# Antibody Fv variants against a HicB-like antitoxin

The target is a HicB-like antitoxin domain-containing protein from Ligilactobacillus.

Target sequence: MEETFVAYPIVITPEKNNEYYQYLVFLPDFGTYCQANSIIEALRVAVKFIRDYALTNELPPMKLELPHSIGEQLVTFVNLEMSN

Starting Fv, numbered sequentially along each chain: VH: QVQLVQSGAEVKKPGASVKVSCKASGYTFTDYAINWMRQAPGQGLEWMGWIRPDSGETTYADKFQGRVTFTLDTSISTAYMELSRLRSDDTAVYYCARYLAKTPGFFFGKWGQGTLVTVSS VL: DVVMTQSPLSLPVTLGQPASISCRSSQSDVPSYIVVPSHWYLQKPGQSPQLLIYLTSNRLWGVPDRFSGSGSGTDFTLKISRVEAEDVGVYYCMQSLIFISTFGQGTKLEIK

Folding the sequences together gives this model.
């Protein structure tokens, strides 16, 4: 089994007045948003999305650059090990 | 301030091609994707696709795949849209637009003034 | 392909009265943790479109607070609490998913 490590930036935005989720999680290399109710869940849901995406799609190129944060956004990488 | 200035109106015959330019200023051109839209007279907005200036990567809406080409000249901060095999129903105002923020959220904060392309025999 | 359906397509409103525009996305089979926000643009007569609301509920800098956006899942709403003459034009909702953008048909707001 060959192991591949990937990393992608995510942008986590607090949604203080939202009734459905506390955080909006943006994955810029995938053009997709996820919802979460904690920072830990935001990290986990981002990893889940990437794993699910990889089941049927080729992963986008890794740029290894963090986007700029605006306001209260948290910008970080999520890292995960992919099985080939 | 951020500006997108498009080339002037064009009149074309069916079967010809048109190339519309979009010159960017007031920001780092390679940091933001350029999207192209069109609007036929009396009709709504239609997304045609986008190009990344940093990589040249393109995505075309299915309707335009095979007829539209996006290109760049980064030395003059200009994006181009070329539409070939023109038909009368390609008559529209064509717009370029840039995302609102450097971190793409896929919503357009700045639009060009539009370019009318008229296709008639 | 995603289809965004707006209603109404024509919206005559008396000055000072509220207005509401609905937008429904055909995108329905998205896992519950995925969000597909809607964005709203106004095209005033003879002008290019301009962004009003992004990510469903965020007003762009300089947009009056009489504009508000809401929604979740596939149903989105733009509200104007008190319509003013400068609000005349065509309103478009838009979504993007996996780099593909789709506009609604537009809602023409007029003062009656």
């Amino acid at each position: 089994m060959e192991e591949t490590f990937v990393a992608y930036p995510i942008v986590i935005t607090p949604e203080k007045n939202n009734e459905y989720y506390q955080y909006l999680v943006f994955l810029p290399d995938f053009g997709t948003y996820c919802q979460a109710n904690s920072i830990i869940e935001a990290l986990r849901v981002a990893v889940k999305f990437i794993r699910d995406y990889a089941l049927t799609n080729e992963l986008p190129p890794m740029k290894l650059e963090l986007p700029h944060s605006i306001g209260e956004q948290l910008v970080t990488f999520v890292n995960l090990e992919m099985s080939n | 301030q951020v500006q997108l200035v498009q080339s002037g109106a064009e009149v074309k015959k069916p079967g010809a091609s048109v190339k519309v330019s979009c010159k960017a200023s007031g920001y780092t051109f390679t940091d933001y994707a350029i999207n192209w839209m069109r609007q036929a007279p009396g009709q709504g907005l239609e997304w045609m696709g986008w190009i990344r200036p940093d990589s040249g990567e393109t995505t075309y809406a299915d309707k335009f795949q095979g007829r539209v080409t996006f290109t760049l000249d980064t030395s003059i901060s200009t994006a181009y849209m070329e539409l070939s095999r023109l038909r009368s129903d390609d008559t529209a105002v064509y717009y370029c637009a840039r995302y609102l923020a450097k971190t793409p959220g896929f919503f357009f904060g700045k639009w060009g003034q539009g370019t009318l392309v008229t296709v008639s025999s | 392909d995603v289809v965004m359906t707006q209603s109404p397509l024509s919206l005559p409103v008396t000055l000072g009265q509220p207005a509401s525009i609905s937008c429904r996305s055909s995108q329905s089979d998205v896992p519950s943790y995925i969000v597909v926000p809607s964005h709203w643009y106004l095209q005033k007569p003879g002008q290019s479109p301009q962004l009003l609301i992004y990510l469903t509920s965020n007003r762009l800098w300089g947009v009056p607070d009489r504009f508000s956006g809401s929604g979740s899942g596939t149903d989105f709403t733009l509200k104007i609490s008190r319509v003013e003459a400068e609000d005349v034009g065509v309103y478009y909702c838009m979504q993007s998913l996996i780099f593909i953008s789709t506009f609604g048909q537009g809602t023409k707001l007029e003062i009656k």

All structures and binding outcomes here are computed predictions, not measurements.

## The light-chain loops and CDR-H2

The first variant has glutamine in place of light-chain Ile98, a CDR-L3 residue whose backbone hydrogen-bonds to that of target Gly31. With this substitution applied, predicted binding is enhanced, and the variant becomes the template on which further changes are made. The backbone bond persists, while heavy-chain Lys102 loses contact with target His68 and light-chain Val35 with target Leu24. These contacts do not explain the gain.

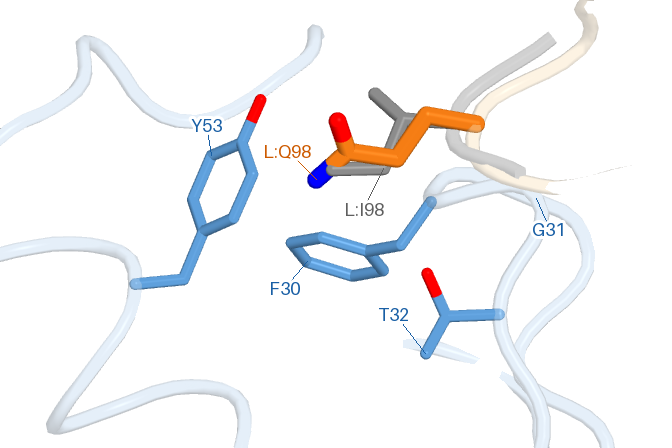
Glutamine (orange) in place of light-chain Ile98 (gray), with target Phe30, Gly31, Thr32 and Tyr53 in blue. The close-ups each come from a single predicted structure, whose polar contacts are dashed; a bond that most other predictions lack is treated as absent in the text.

Next comes tryptophan in place of light-chain Val35 in CDR-L1. The valine nestles against target Tyr21, Tyr33, Cys34 and Gln35 and pairs its backbone with that of Tyr33. As long as tryptophan is included, the binder is expected to underperform the template by a wide margin. No reliable bound arrangement emerges, possibly because the indole ring is too large for this space.

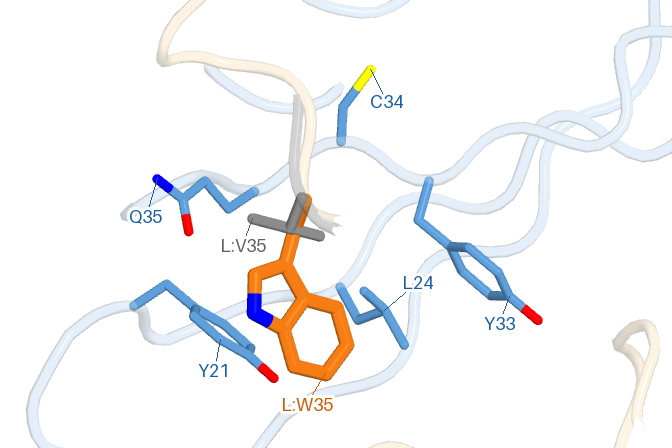
Tryptophan in place of light-chain Val35, with target Tyr21, Leu24, Tyr33, Cys34 and Gln35.

Heavy-chain Arg52, in CDR-H2, lies near the like charge of target Lys63. Leucine in its place: essentially no change in predicted binding, so arginine stays. Leucine makes no lasting target contact, and the repulsion it removes is probably minor.

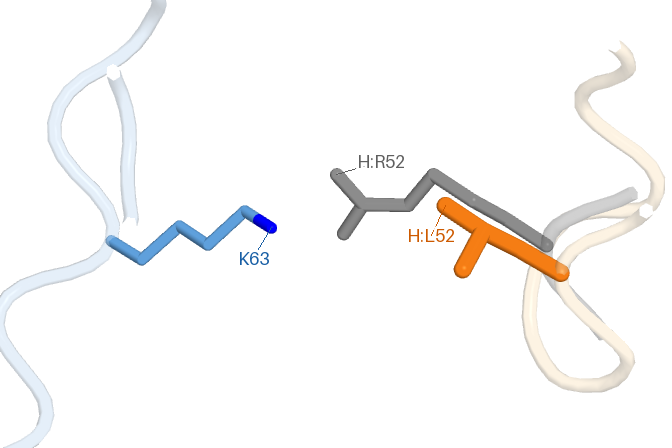
Leucine in place of heavy-chain Arg52, with target Lys63.

Another variant puts lysine in place of light-chain Val35, again amid target Tyr21, Tyr33, Cys34 and Gln35. With lysine present, modelled binding is greatly reduced, and valine is kept. The complex again cannot be placed with confidence. A long, charged side chain probably fits poorly where a compact, nonpolar one sits beside paired backbones.

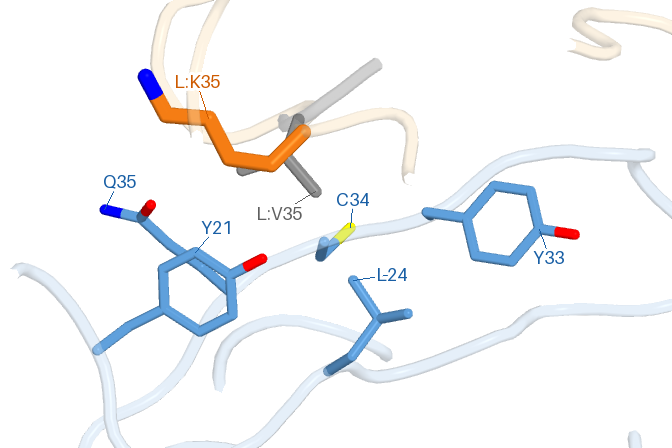
Lysine in place of light-chain Val35, with target Tyr21, Leu24, Tyr33, Cys34 and Gln35.

Methionine in place of light-chain Gln98 revisits the backbone link to target Gly31. As long as it carries methionine, the binder is predicted to track the template closely, and glutamine remains. Methionine keeps the link and adds contact with target Tyr53, to no evident benefit. Both residues may suit this loop better than isoleucine because neither branches next to the backbone.

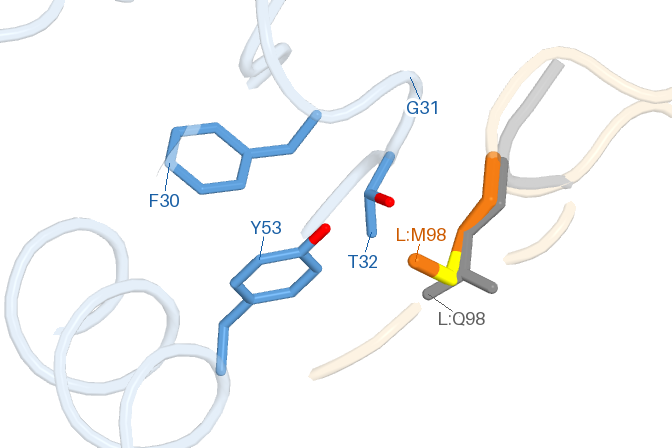
Methionine in place of light-chain Gln98, with target Gly31 and Tyr53.

Light-chain Pro37, in CDR-L1, rests on target Leu24 and Tyr33. Tyrosine in its place: a far worse predicted binder, so proline stays. Tyrosine touches the same residues and light-chain Val35 regains target Leu24, but light-chain Leu55 and Ser72 lose their hold on target Leu24 and Tyr20, respectively. Added bulk, or the loss of proline's rigidity, may shift the light chain.

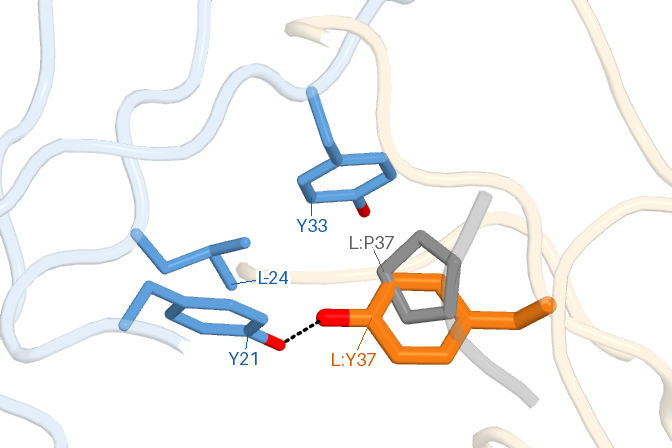
Tyrosine in place of light-chain Pro37, with target Tyr21, Leu24 and Tyr33.

In CDR-L2, lysine goes in place of light-chain Asn58, which hydrogen-bonds to target Glu15. With this substitution applied, computed binding is enhanced, and the variant becomes the template. Lysine forms a salt bridge with Glu15, and light-chain Val35 recovers its contact with target Leu24. The pairing of opposite charges is the likely source of the gain.

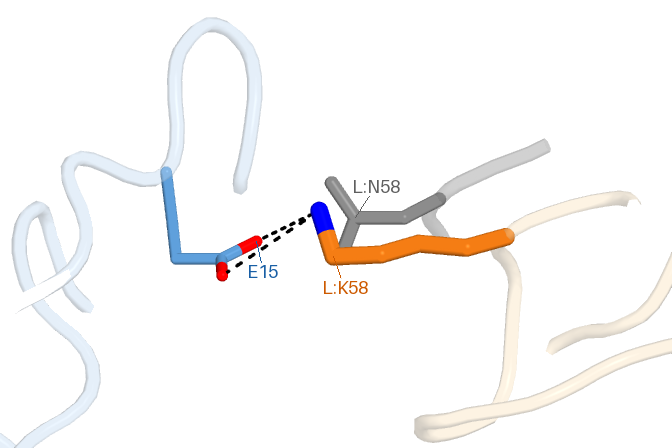
Lysine in place of light-chain Asn58, with target Glu15.

## The CDR-H3 loop

Serine in place of heavy-chain Ala101 alters a residue with no persistent target contact in the template. As long as serine is included, the binder is expected to stay level with the template, which keeps alanine. Serine meets target Ile70 and heavy-chain Lys102 meets target His68, but these contacts seem to contribute little.

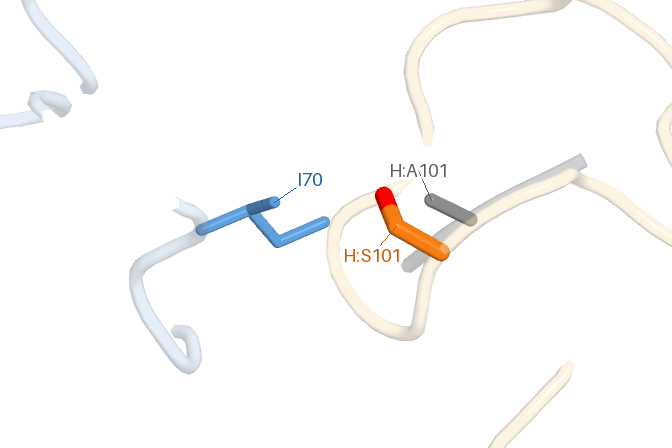
Serine in place of heavy-chain Ala101, with target Ile70.

Heavy-chain Phe107 only grazes target Tyr33. Tyrosine in its place: about the same predicted binding, and the template stands. The new ring is just as marginal, so its hydroxyl probably has little to offer. Elsewhere, heavy-chain Lys102 gains contact with target His68, while light-chain Val35 parts from target Leu24.

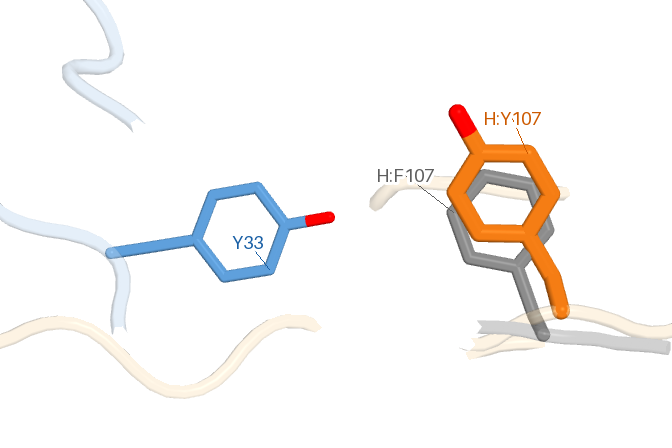
Tyrosine in place of heavy-chain Phe107, with target Tyr33.

The next variant has proline in place of heavy-chain Phe106, which lies against target Phe26 and Gly31. With proline present, predicted binding is enhanced, and the substitution joins the template. Proline contacts target Phe26 and Tyr33, and light-chain Gln98 now reaches target Tyr53. The small ring may fit well against these aromatic side chains while stiffening the loop.

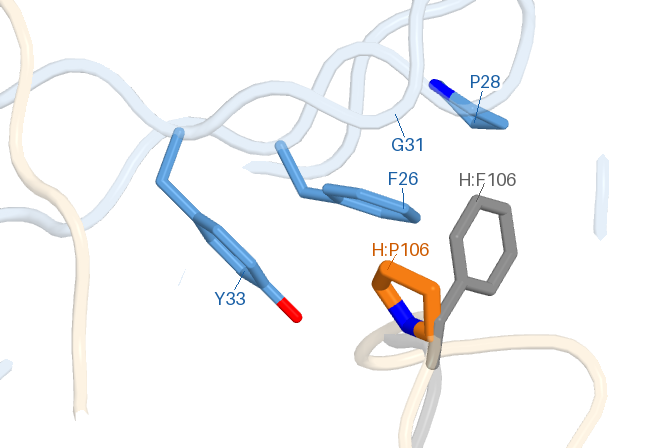
Proline in place of heavy-chain Phe106, with target Phe26, Pro28, Gly31 and Tyr33.

Leucine then goes in place of heavy-chain Pro104, whose backbone hydrogen-bonds to target Tyr33. As long as leucine is included, the binder is predicted to outbind the template, so it is carried forward. The bond remains, and neighbouring heavy-chain Thr103 gains backbone and side-chain hydrogen bonds to target Gln73. Leucine adds no packing of its own, so the benefit may come from freeing the loop to settle differently.

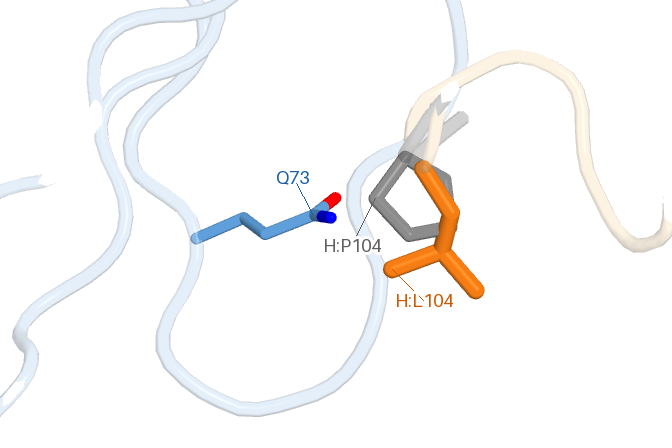
Leucine in place of heavy-chain Pro104, with target Gln73.

## Across CDR-L3, CDR-L1 and CDR-H3

Light-chain Phe99, in CDR-L3, covers target Asp29, Phe30 and Gly31. Tyrosine in its place: no appreciable change in modelled binding, so phenylalanine stays. Tyrosine contacts target Pro28, Phe30 and Gly31 and hydrogen-bonds to the Pro28 backbone, while light-chain Gln98 loses target Tyr53. The gains and losses may cancel.

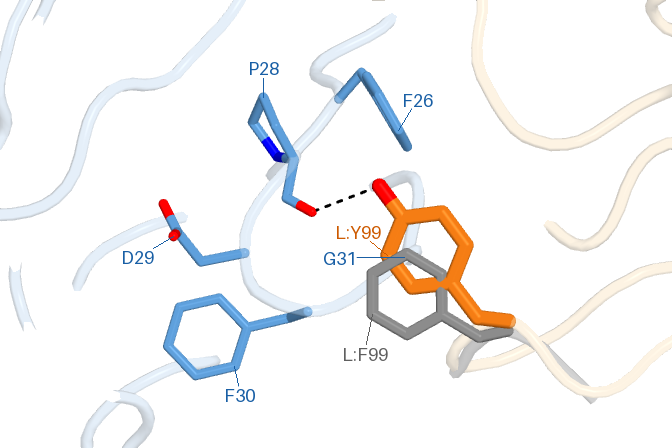
Tyrosine in place of light-chain Phe99, with target Pro28, Asp29, Phe30 and Gly31.

In CDR-L1, aspartate goes in place of light-chain Ser32, whose backbone hydrogen-bonds to target Gln35. With this substitution applied, predicted binding is maintained, and the template keeps serine. The same bond forms, presumably because it depends little on the side chain.

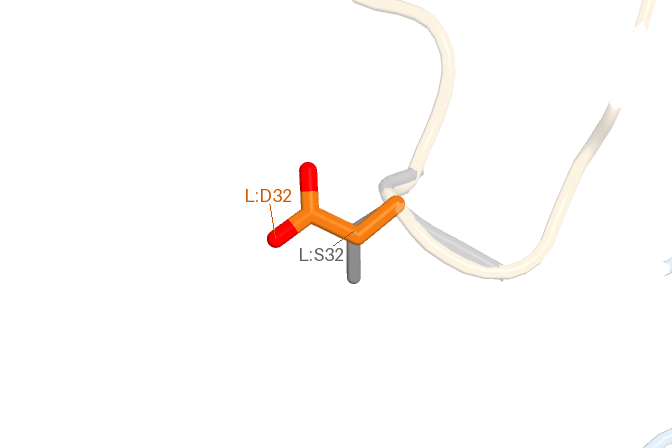
Aspartate in place of light-chain Ser32, with no target residue near enough to show.

Arginine in place of heavy-chain Pro106 changes the residue seated against target Phe26 and Tyr33. As long as it carries arginine, the binder is expected to fall far short of the template, and proline is retained. Arginine hydrogen-bonds to the backbone of target Pro28 and touches Gly31, but gives up the aromatic contacts. Light-chain Gln98 also loses target Tyr53, and light-chain Phe99 loses target Asp29 and Phe30. The long, charged side chain appears to suit the nonpolar patch poorly and to disturb CDR-L3.

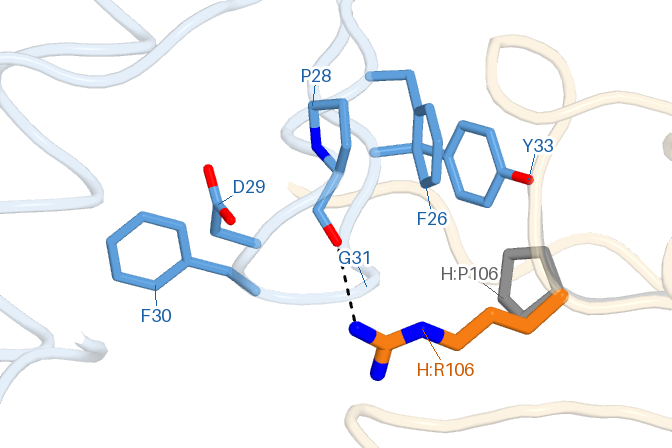
Arginine in place of heavy-chain Pro106, with target Phe26, Pro28, Gly31 and Tyr33.

In the template, light-chain Phe99 still lies over target Asp29, Phe30 and Gly31. Aspartate in its place: much the same computed binding, and the substitution is not adopted. Aspartate only brushes target Pro28, Phe30 and Gly31, while light-chain Leu97 picks up target Thr32. The aromatic ring seems dispensable, though the new contact may partly compensate.

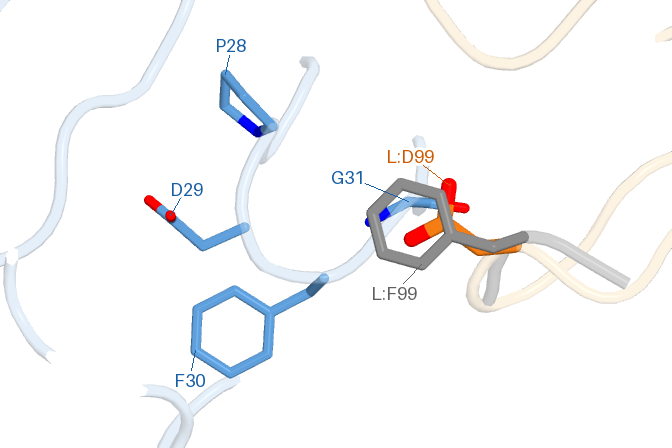
Aspartate in place of light-chain Phe99, with target Pro28, Asp29, Phe30 and Gly31.

Serine goes in place of heavy-chain Thr103, which sits against target Val11 and Pro67 and hydrogen-bonds to Gln73. With serine present, predicted binding is maintained, and threonine stays. Serine preserves these contacts and adds a hydrogen bond to the backbone of target His68, suggesting that the shared hydroxyl matters more than threonine's methyl group.

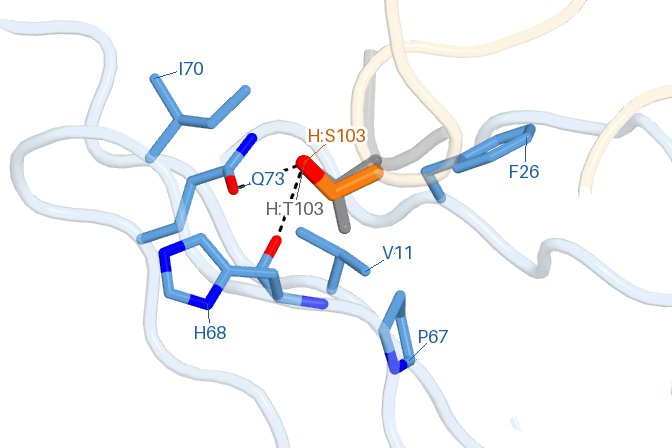
Serine in place of heavy-chain Thr103, with target Val11, Pro67, His68 and Gln73.

## The whole interface

The best design combines light-chain Lys58 and Gln98 with heavy-chain Leu104 and Pro106. It is predicted to bind far better than the starting Fv, through a confidently modelled interface.

Its sequence: VH: QVQLVQSGAEVKKPGASVKVSCKASGYTFTDYAINWMRQAPGQGLEWMGWIRPDSGETTYADKFQGRVTFTLDTSISTAYMELSRLRSDDTAVYYCARYLAKTLGPFFGKWGQGTLVTVSS VL: DVVMTQSPLSLPVTLGQPASISCRSSQSDVPSYIVVPSHWYLQKPGQSPQLLIYLTSKRLWGVPDRFSGSGSGTDFTLKISRVEAEDVGVYYCMQSLQFISTFGQGTKLEIK

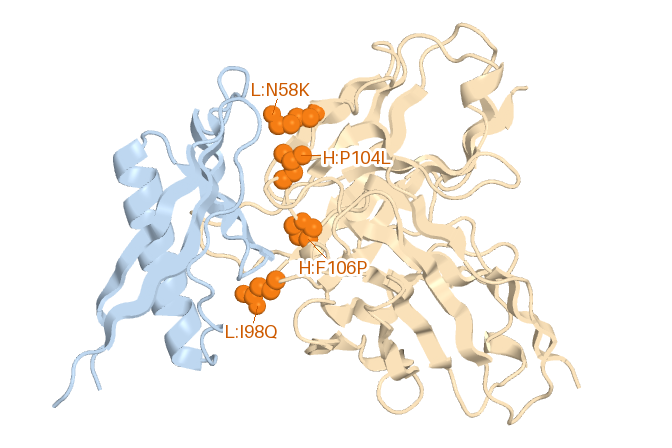
The final complex, with the target in pale blue, the binder in pale orange and the side chains that differ from the start as orange spheres.

The predictions favor a binder that pairs its backbone with the target's strand from Gly31 to Gln35, through light-chain Tyr33, Val35 and Gln98. Light-chain Tyr33 also lies against target helix residues Val45, Lys48 and Phe49 and hydrogen-bonds to target Asp52. Light-chain Ile34 and Leu55 add nonpolar packing, although no variant tests them or that tyrosine.

Around target Tyr33, compact nonpolar side chains fare best: valine at light-chain 35, and proline at light-chain 37 and heavy-chain 106. The models also prefer a positive charge at light-chain 58 facing target Glu15, glutamine or methionine over isoleucine at light-chain 98, and leucine over proline at heavy-chain 104. Either threonine or serine at heavy-chain 103 can supply the hydroxyl for target Gln73.

Heavy-chain 52, 101 and 107 and light-chain 32 and 99 tolerate the substitutions tried, and extra contacts there bring no predicted gain. The changes to avoid are bulky aromatics at light-chain 35 or 37 and long, positively charged side chains at light-chain 35 or heavy-chain 106.